The binder covers a mixed surface on its target, a 50S ribosomal protein L7Ae-like protein from a Clostridia bacterium. Greasy side chains from strands and helices lie at its middle, with polar and charged loop residues around them. Proteins of the L7Ae family are best known for binding RNA. The structures here are modelled, and each effect on binding is a prediction from scoring those modelled interfaces, not a measurement.

Target sequence: MLMHRLKDAEEKVVGYKQALKAIERGRAQLVFLADNAPENLRVSILEMCQNRGVAIVEVASMTDLGKACGIQVDASVAAILNPHHHNS

The binder is a nanobody of 116 residues, numbered sequentially along the chain.

Starting binder sequence: EVQLVESGGGLVQAGGSLRLFCAASGFTVSNNIMAWLRQAPGKRREWVALILQDGSTLYADSVKDRFTISRDNAKNTVSLQMNSLKPEDTAIYFCARLGSALDDLWGQGTQVTVSS

This is the structural model for those sequences.
């Protein structure tokens, strides 16, 4: 999975479960959320981002978010991770 | 005390260029995710460009390769260079510091009008 505007050293995740995990662990720097994603997913992501102080950008559709992430499928949520790539 | 002030808007012919400026006070732009958004009459606000703390940039598909976001950490400002302007770029442009959904900080906006 690639986001074609991001530097090689940055890590990203795509998908609701991966994004939610990253937010919970304090690893998410910026979250992208599709406006037409299922409402229960949207509510969960918005609440977690507010509680954790994570910046969020809404994208018009899951198709647009998939394209922005450089994948051939729709995406409901994606997250850009904080810039560290060797810690576990 | 914390504030963002946009400037540089105006009327320009299609194919022309403008550069918008955003002056921040009360916080450091390089410690935050900064963005430009725009809102045309009767339409929803849409994001245009983002610059992350590490200087990485992201653009909406509609402005890719025409707009460039940058920042000047010494002056604590963010800029948006807009080239090859089209009438559909007509909007109020807002500088923002992104937070969680309810915690975004916004400027008052600057009008950009692109005539044919």
């Amino acid at each position: 999975m690639l986001m074609h505007r991001l530097k090689d050293a940055e890590e990203k995740v795509v998908g609701y479960k991966q994004a939610l995990k990253a937010i919970e662990r304090g690893r998410a720097q910026l979250v992208f959320l599709a406006d037409n994603a299922p409402e229960n997913l949207r509510v969960s992501i918005l609440e977690m981002c507010q509680n954790r102080g994570v910046a969020i950008v809404e994208v018009a559709s899951m198709t647009d978010l998939g394209k922005a992430c450089g994948i051939q499928v729709d995406a409901s949520v994606a997250a850009i991770l904080n810039p560290h790539h060797h810690n576990s | 005390e914390v504030q963002l002030v946009e400037s540089g808007g105006g009327l320009v012919q299609a194919g022309g260029s403008l550069r918008l400026f955003c002056a921040a006070s009360g916080f450091t732009v390089s410690n935050n995710i900064m963005a430009w958004l725009r809102q045309a009459p009767g339409k929803r606000r849409e994001w245009v460009a983002l610059i992350l703390q590490d200087g990485s940039t992201l653009y909406a598909d509609s402005v890719k390769d025409r707009f460039t976001i940058s920042r000047d950490n010494a002056k604590n400002t963010v800029s948006l260079q807009m080239n090859s302007l089209k009438p559909e770029d007509t909007a109020i442009y807002f500088c923002a510091r992104l937070g969680s959904a309810l915690d975004d900080l916004w400027g008052q906006g600057t009008q950009v009008t692109v005539s044919s």

In the starting model, the binder's Leu50 (CDR2) packs against the target's Phe32 and Val57, and Trp47 (framework) also meets Val57. Ile33 (CDR1) lies on Gln29 and Leu30, Leu52 (CDR2) on Ile80, and Leu58 (CDR2) on Leu6 and Phe32. From CDR3, Leu98 touches Val57, Gly99 makes a backbone-to-backbone hydrogen bond with Ile56, and Ser100 packs on Gln50. At the rim, framework Arg44 forms a salt bridge with Asp35, and Asp61 forms one with Lys67. Gln53 and Ser56 hydrogen-bond to Gln29 and Glu10, while Asp54 sits near Glu10, a like charge. This design is the first incumbent.

The first round makes one mutation in CDR1, Asn31 to Asp. It is level with the incumbent in the prediction, which stays as it is. Neither side chain has a steady contact with the target, so the added negative charge probably has little nearby to help or hurt.

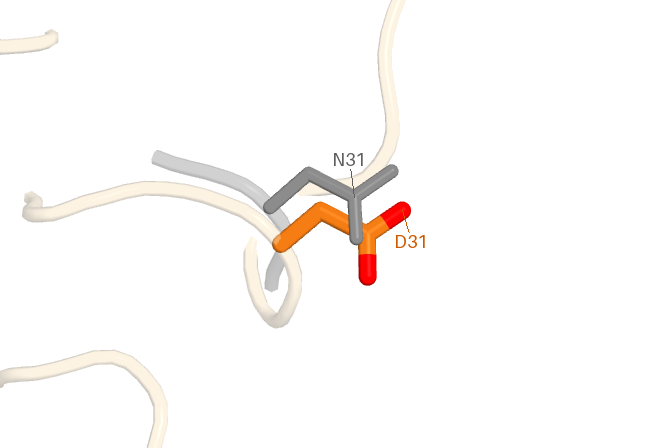
Close-up of the binder's Asn31 to Asp, with the old side chain in gray and the new one in orange; no target residue is close enough to be drawn. Only one of the repeated predictions is pictured each time, with dashes for its possible hydrogen bonds; some don't hold up in repeat predictions, and the text doesn't count them.

Next comes Leu50 to Lys, at the start of CDR2. The variant falls far behind in the prediction, and the incumbent stays. Leu50 rests on the target's Phe32 and Val57; with Lys, the model finds no placement it can trust. A likely reason is that a charged side chain is costly to bury against two greasy ones.

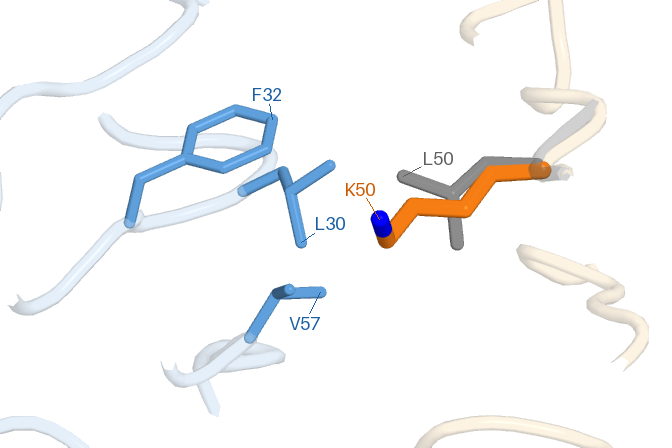
Close-up of the binder's Leu50 to Lys, laid onto the incumbent's pose, beside the target's Leu30, Phe32 and Val57.

Two positions further along CDR2, the mutation is Leu52 to Tyr. This is a far poorer predicted binder, and it is set aside. Leu52 packs on the target's Ile80, and the Tyr variant has no dependable pose. Tyr is larger and carries a polar hydroxyl, so it may simply not fit the space Leu fills.

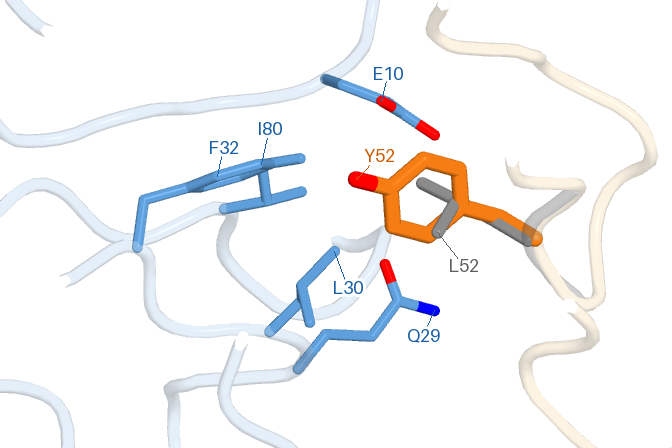
Close-up of the binder's Leu52 to Tyr, laid onto the incumbent's pose, with the target's Glu10, Gln29, Leu30, Phe32 and Ile80.

The following round returns to CDR1 with Ile33 to Glu. The prediction puts it far behind, and the incumbent holds. Ile33 lies against the target's Gln29 and Leu30, and no reliable pose emerges once Glu replaces it. Glu gives up greasy contact with Leu30 and brings a negative charge, which probably accounts for the loss.

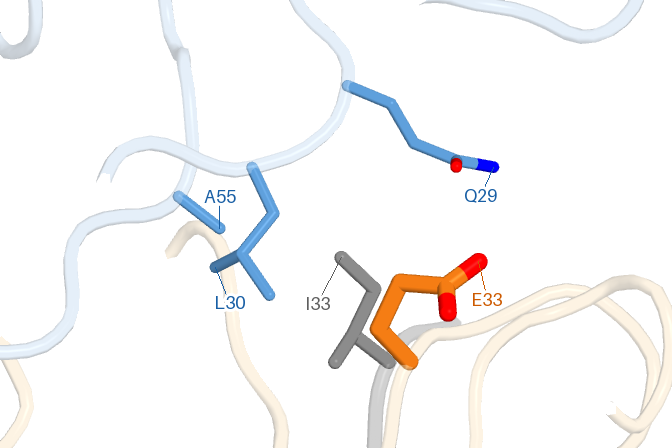
Close-up of the binder's Ile33 to Glu, laid onto the incumbent's pose, with the target's Gln29, Leu30 and Ala55.

Leu58 to Tyr, near the end of CDR2, is the next mutation. It comes out ahead in the prediction and becomes the new incumbent. Leu58 packs on the target's Leu6 and Phe32; Tyr58 keeps Leu6, leaves Phe32, and gains Ala9 and Ile80. The broader aromatic ring probably covers more of this greasy patch.

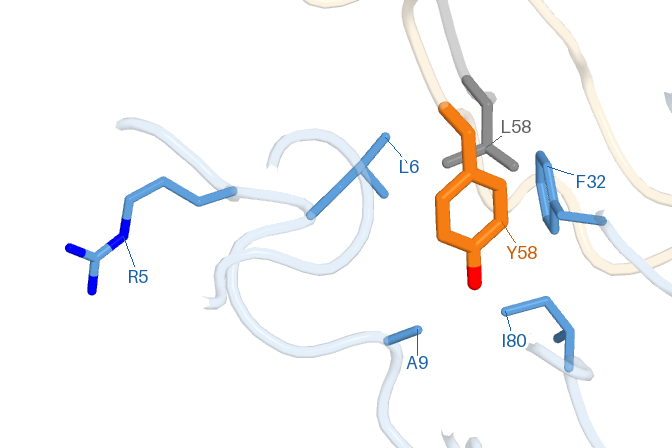
Close-up of the binder's Leu58 to Tyr, with the target's Arg5, Leu6, Ala9, Phe32 and Ile80.

The same position is tried again, with Tyr58 to Trp. The variant comes out behind, so Tyr58 remains. Trp58 still packs on the target's Leu6 and Ile80 but no longer on Ala9, and Trp47 loses its contact with Val59. Trp is bulkier than Tyr, and the space beside Ala9 may be too tight for it.

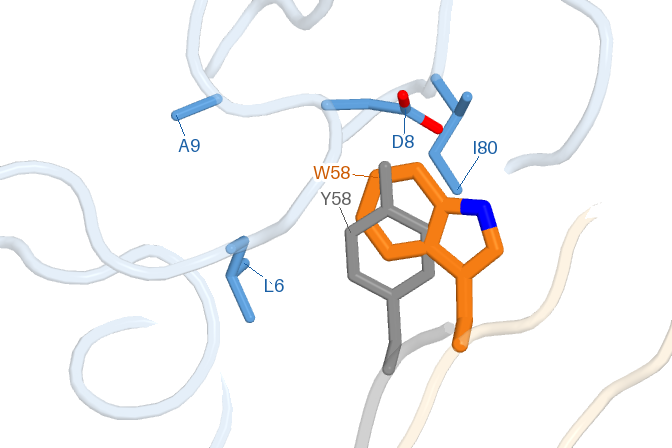
Close-up of the binder's Tyr58 to Trp, with the target's Leu6, Asp8, Ala9 and Ile80.

Three CDR2 mutations now come together: Ser56 to Tyr, Tyr58 to Lys and Tyr59 to Phe. The set is a far poorer predicted binder, and none of it is kept. In the incumbent, Ser56 has no steady contact, Tyr58 packs on the target's Leu6, Ala9 and Ile80, and Tyr59 only grazes Leu6. The variant has no trustworthy pose. Lys58 would bring a charge to a greasy patch, a plausible cause, though the round cannot separate the three.

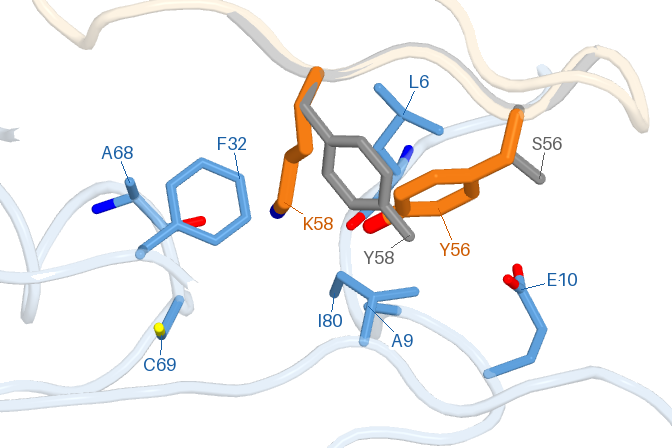
Close-up of the binder's Ser56 to Tyr and Tyr58 to Lys, laid onto the incumbent's pose, with the target's Leu6, Ala9, Glu10, Phe32 and Ile80 among the residues drawn.

Another triple joins CDR2 to CDR3: Tyr58 to Val, Gly99 to Glu and Ser100 to Lys. Its prediction is far behind the incumbent's, which stands. Besides Tyr58's contacts, the set alters Gly99, which lies lightly along the target's Val54, Ala55 and Ile56, and Ser100, which packs on Gly53. None of the new side chains has a confident position. Two charged side chains replacing small ones may be the trouble, but no single mutation can be blamed.

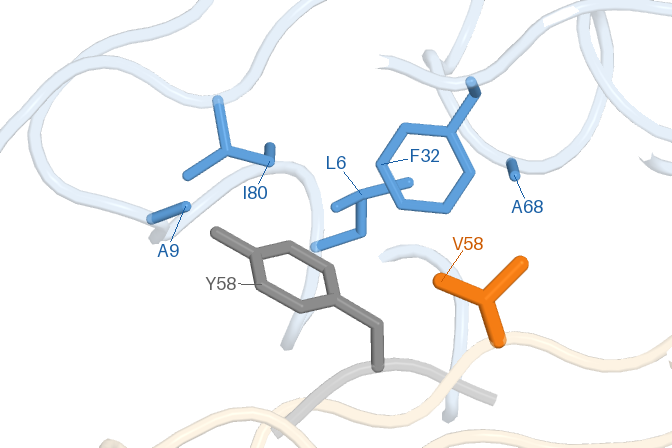
Close-up of the binder's Tyr58 to Val, with the target's Leu6, Ala9, Phe32, Ala68 and Ile80.

CDR2 is then changed at Ser56 to Thr, Tyr58 to Trp and Tyr59 to Gln. This set comes out behind, and the incumbent is unchanged. Trp58 now packs on the target's Leu6 alone, Gln59 has no steady contact, and Thr56 has none either, just like Ser56. Leu50 gains Leu30, while Trp47 loses Val59. The reduced contact at 58 fits the earlier result for Trp alone, although the other two changes may contribute.

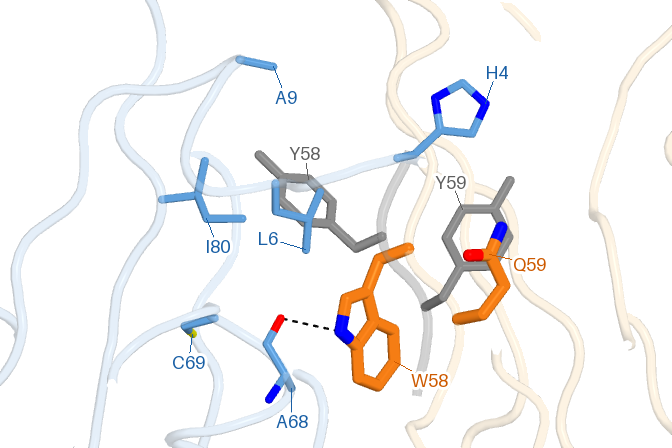
Close-up of the binder's Tyr58 to Trp and Tyr59 to Gln, with the target's His4, Leu6, Ala9, Ala68, Cys69 and Ile80.

Asp103 to Asn is a single mutation in CDR3. The prediction finds nothing to choose between it and the incumbent, which is retained. Neither residue holds a steady contact here. Gly99 gains a backbone-to-backbone hydrogen bond with the target's Ile56 and Trp47 loses Val59, two shifts that may roughly cancel.

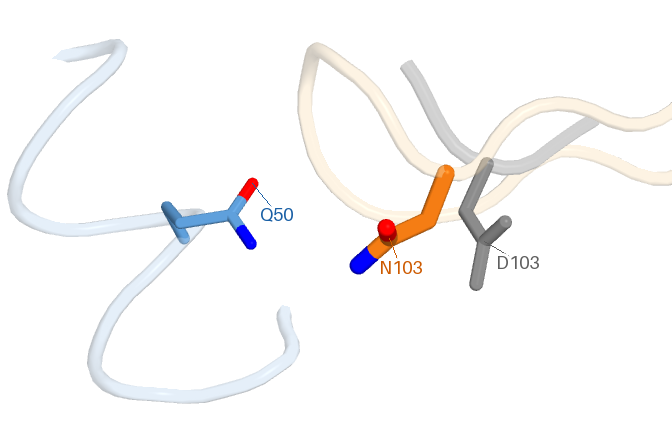
Close-up of the binder's Asp103 to Asn, with the target's Gln50.

Also in CDR3, Leu98 to Val is tested alone. It ranks about equal, and Leu98 stays. Leu98 lightly touches the target's Leu30, Ala55 and Val57; Val98 packs on Val57, and Gly99 again gains its backbone hydrogen bond with Ile56. Both side chains are greasy and similar in size, which probably explains the tie.

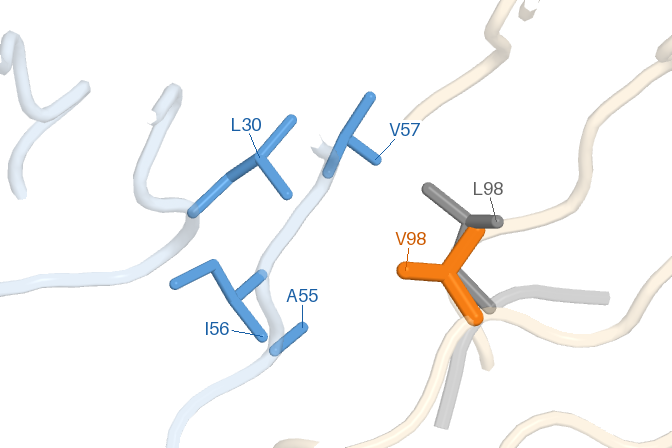
Close-up of the binder's Leu98 to Val, with the target's Leu30, Ala55, Ile56 and Val57.

Three neighbours in CDR3 change at once: Ser100 to Gly, Ala101 to Pro and Leu102 to Val. The result is far behind in the prediction, and the incumbent stays. Ser100 packs on the target's Gly53 and Ala101 on Gln50, while Leu102 has no steady contact at this stage. The altered loop has no confident pose. Pro is rigid and Gly is flexible, so the pair may upset the loop's shape, but the parts are not tested separately.

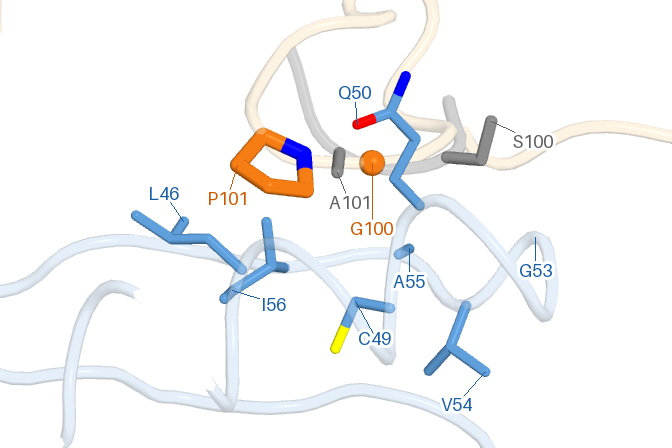
Close-up of the binder's Ser100 to Gly and Ala101 to Pro, with the target's Leu46, Cys49, Gln50, Gly53 and Ile56 among the residues drawn.

The next set is Leu50 to Arg, Gly99 to Gln and Ala101 to Val. It is a far poorer predicted binder, and nothing is carried forward. Leu50 still lies on the target's Phe32 and Val57, and the model cannot place any of the three replacements with confidence. Arg50 would bring a charge to the greasy site where Lys fared badly, a likely but unisolated cause.

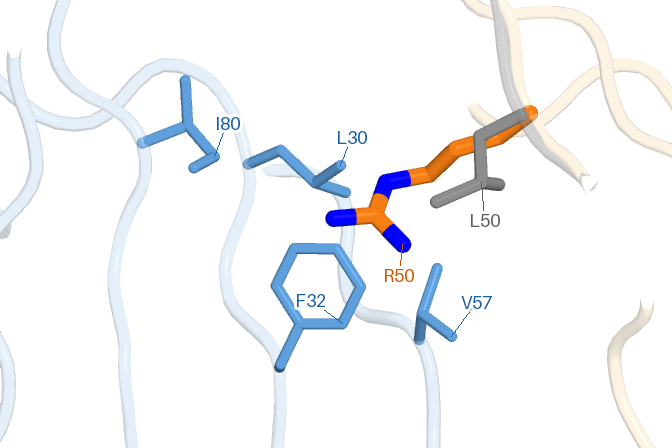
Close-up of the binder's Leu50 to Arg, laid onto the incumbent's pose, with the target's Leu30, Phe32, Val57 and Ile80.

Position 50 is then changed alone, Leu50 to His. This too lands far behind, and Leu50 remains. The contacts with the target's Phe32 and Val57 give way to a pose too uncertain to read. His is a ring, but a polar one, and that polarity probably suits these neighbours poorly.

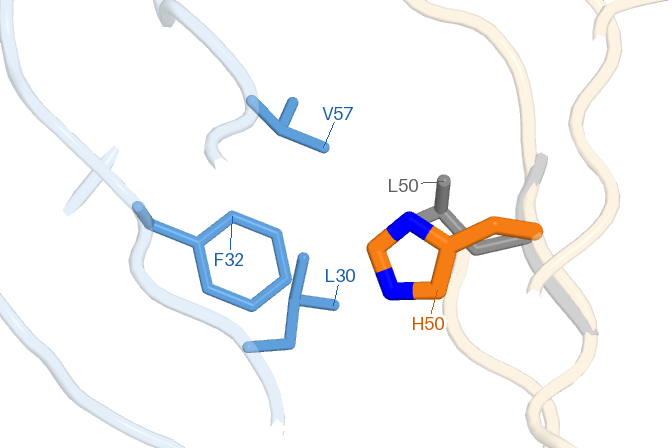
Close-up of the binder's Leu50 to His, laid onto the incumbent's pose, with the target's Leu30, Phe32 and Val57.

Leu52 to Val follows, a small trim in CDR2. The trimmed variant comes out behind, and the incumbent is kept. Both side chains pack on the target's Gln29. Leu50 gains Leu30 and Gly99 gains a backbone hydrogen bond with Ile56, but Ser100 loses Gly53. These contacts do not clearly explain the drop; Val's smaller size may leave the site less well filled.

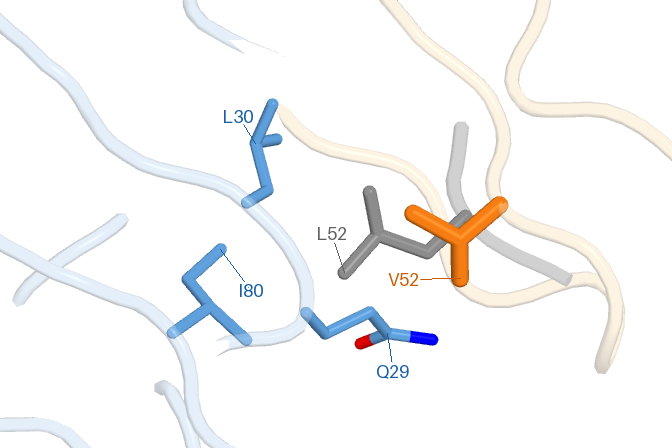
Close-up of the binder's Leu52 to Val, with the target's Gln29, Leu30 and Ile80.

One mutation in each CDR makes up the next round: Ile33 to Leu, Tyr59 to Lys and Ser100 to Tyr. Together they fall far behind, and the incumbent stands. Ile33 packs on the target's Leu30, Tyr59 grazes Leu6, and Ser100 sits on Gly53; their replacements have no dependable pose. Ile to Leu is mild, so the large Tyr100 or the charged Lys59 looks the likelier culprit, though this remains a guess.

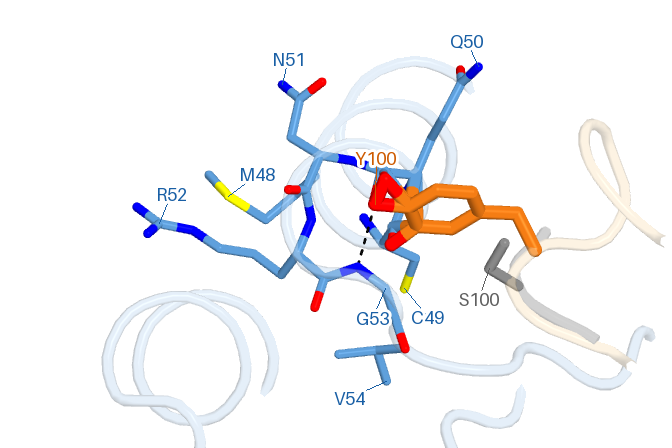
Close-up of the binder's Ser100 to Tyr, with the target's Met48, Cys49, Gln50, Gly53 and Val54 among the residues drawn.

Now Tyr58 to Phe is combined with Asp103 to Asn and Asp104 to Asn in CDR3. The trio comes out far ahead in the prediction, and all three mutations enter the new incumbent. Phe58 keeps the target's Ala9 and Ile80 and exchanges Leu6 for His4. Asn103 hydrogen-bonds to Gln50, while Asn104 has no steady contact. Leu98 gains Ala55, Ala101 gains a backbone-to-backbone hydrogen bond with Ile56, and Trp47 loses Val59. Asp103 to Asn made no difference alone, so the gain probably needs Phe58, Asn104 or the combination; the round cannot say which.

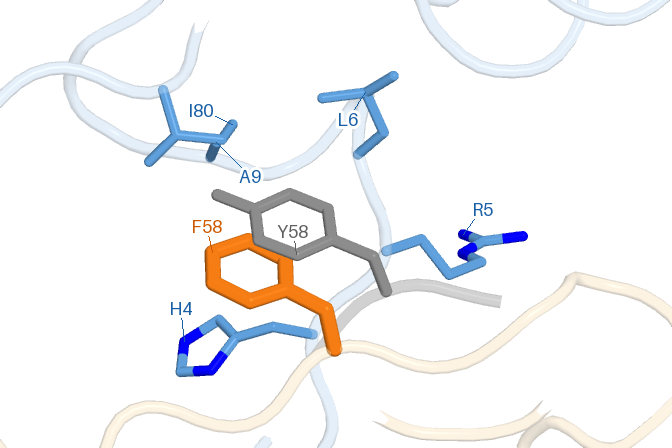
Close-up of the binder's Tyr58 to Phe, with the target's His4, Arg5, Leu6, Ala9 and Ile80.

From this incumbent, Phe58 to Trp is joined by Gly99 to Asp and Leu102 to Phe. The set is a far poorer predicted binder, and the incumbent holds. Trp58 leaves the target's His4, Ala9 and Ile80 for Phe32 and Ala68. Phe102 gives up Leu46, Ile56 and Glu58 to pack on Gln50, with a hydrogen bond from its backbone. Asp99 gains a backbone-to-backbone bond with Ala55, but Ala101 loses its own with Val54 and Ile56. New hydrogen bonds from Gln53 and Ser100 do not rescue the prediction. The bulkier rings probably shift the loops, though the causes stay entangled.

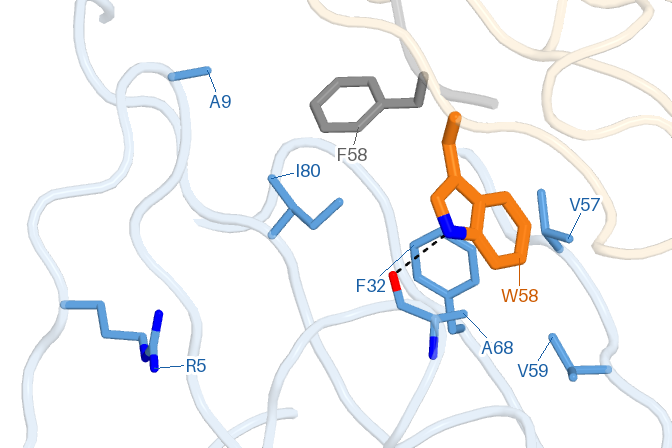
Close-up of the binder's Phe58 to Trp, with the target's Arg5, Ala9, Phe32, Val57, Ala68 and Ile80 among the residues drawn.

Another set changes Leu50 to Ile, Leu102 to Asp and Asn103 to Glu. It comes out behind in the prediction, and the incumbent stays. Ile50 keeps the target's Phe32 and Val57 and adds Leu30. Asp102, however, loses Leu46, Ile56 and Glu58, and Glu103 loses the hydrogen bond to Gln50. Two new negative charges in CDR3 are the more likely burden, but the three changes are not separated.

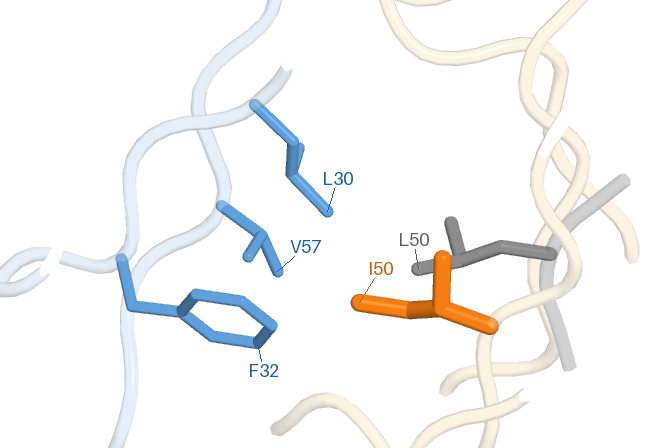
Close-up of the binder's Leu50 to Ile, with the target's Leu30, Phe32 and Val57.

No further mutation follows, so the overall best is the incumbent carrying Phe58, Asn103 and Asn104. It is predicted to bind far better than the starting design, and its modelled interface is moderately confident.

Final binder sequence: EVQLVESGGGLVQAGGSLRLFCAASGFTVSNNIMAWLRQAPGKRREWVALILQDGSTFYADSVKDRFTISRDNAKNTVSLQMNSLKPEDTAIYFCARLGSALNNLWGQGTQVTVSS

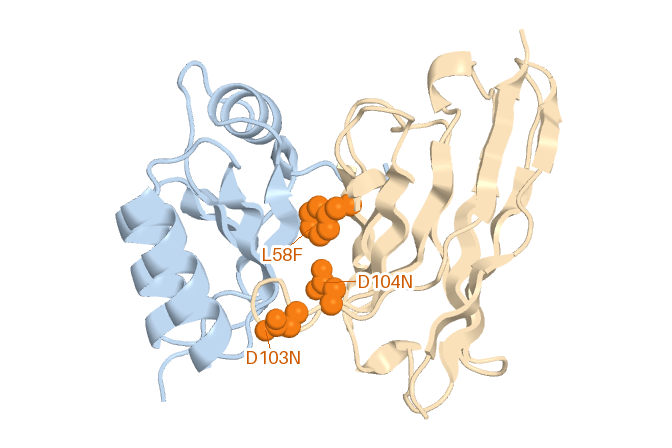
The whole final complex, with the target in pale blue, the binder in pale orange, and the side chains that differ from the start as orange spheres.

What the predictions favor for this target is a greasy core with a close-fitting, largely uncharged CDR3. Position 50 wants a greasy side chain against Phe32 and Val57: Lys and His each fail alone, Arg fails in a set, and Ile keeps the contacts but is never tested by itself. Position 52 favors Leu over both the larger Tyr and the smaller Val. Position 33 suits Ile and rejects Glu; Leu there remains unsettled. Position 58 wants a mid-sized aromatic ring near Ala9 and Ile80. Tyr beats Leu, Trp falls behind Tyr, and Phe belongs to the best set, though its own share is unproven.

In CDR3, position 98 accepts Leu or Val. Gly99, Ser100 and Ala101 are best left small, since every set that alters them falls far behind, although no single change is isolated. Leu102 meets Leu46 and Ile56 in the final model, and sets replacing it with Val, Phe or Asp all lose ground. Asn at 103 can reach Gln50, but its value seems to depend on its companions, and the part played by Asn104 is unknown. The salt bridge from Arg44 to Asp35 is present at both start and finish, so it is sensible to keep, though it is never tested. Above all, the predictions advise against placing charge in the greasy centre, or bulk where the fit is already close.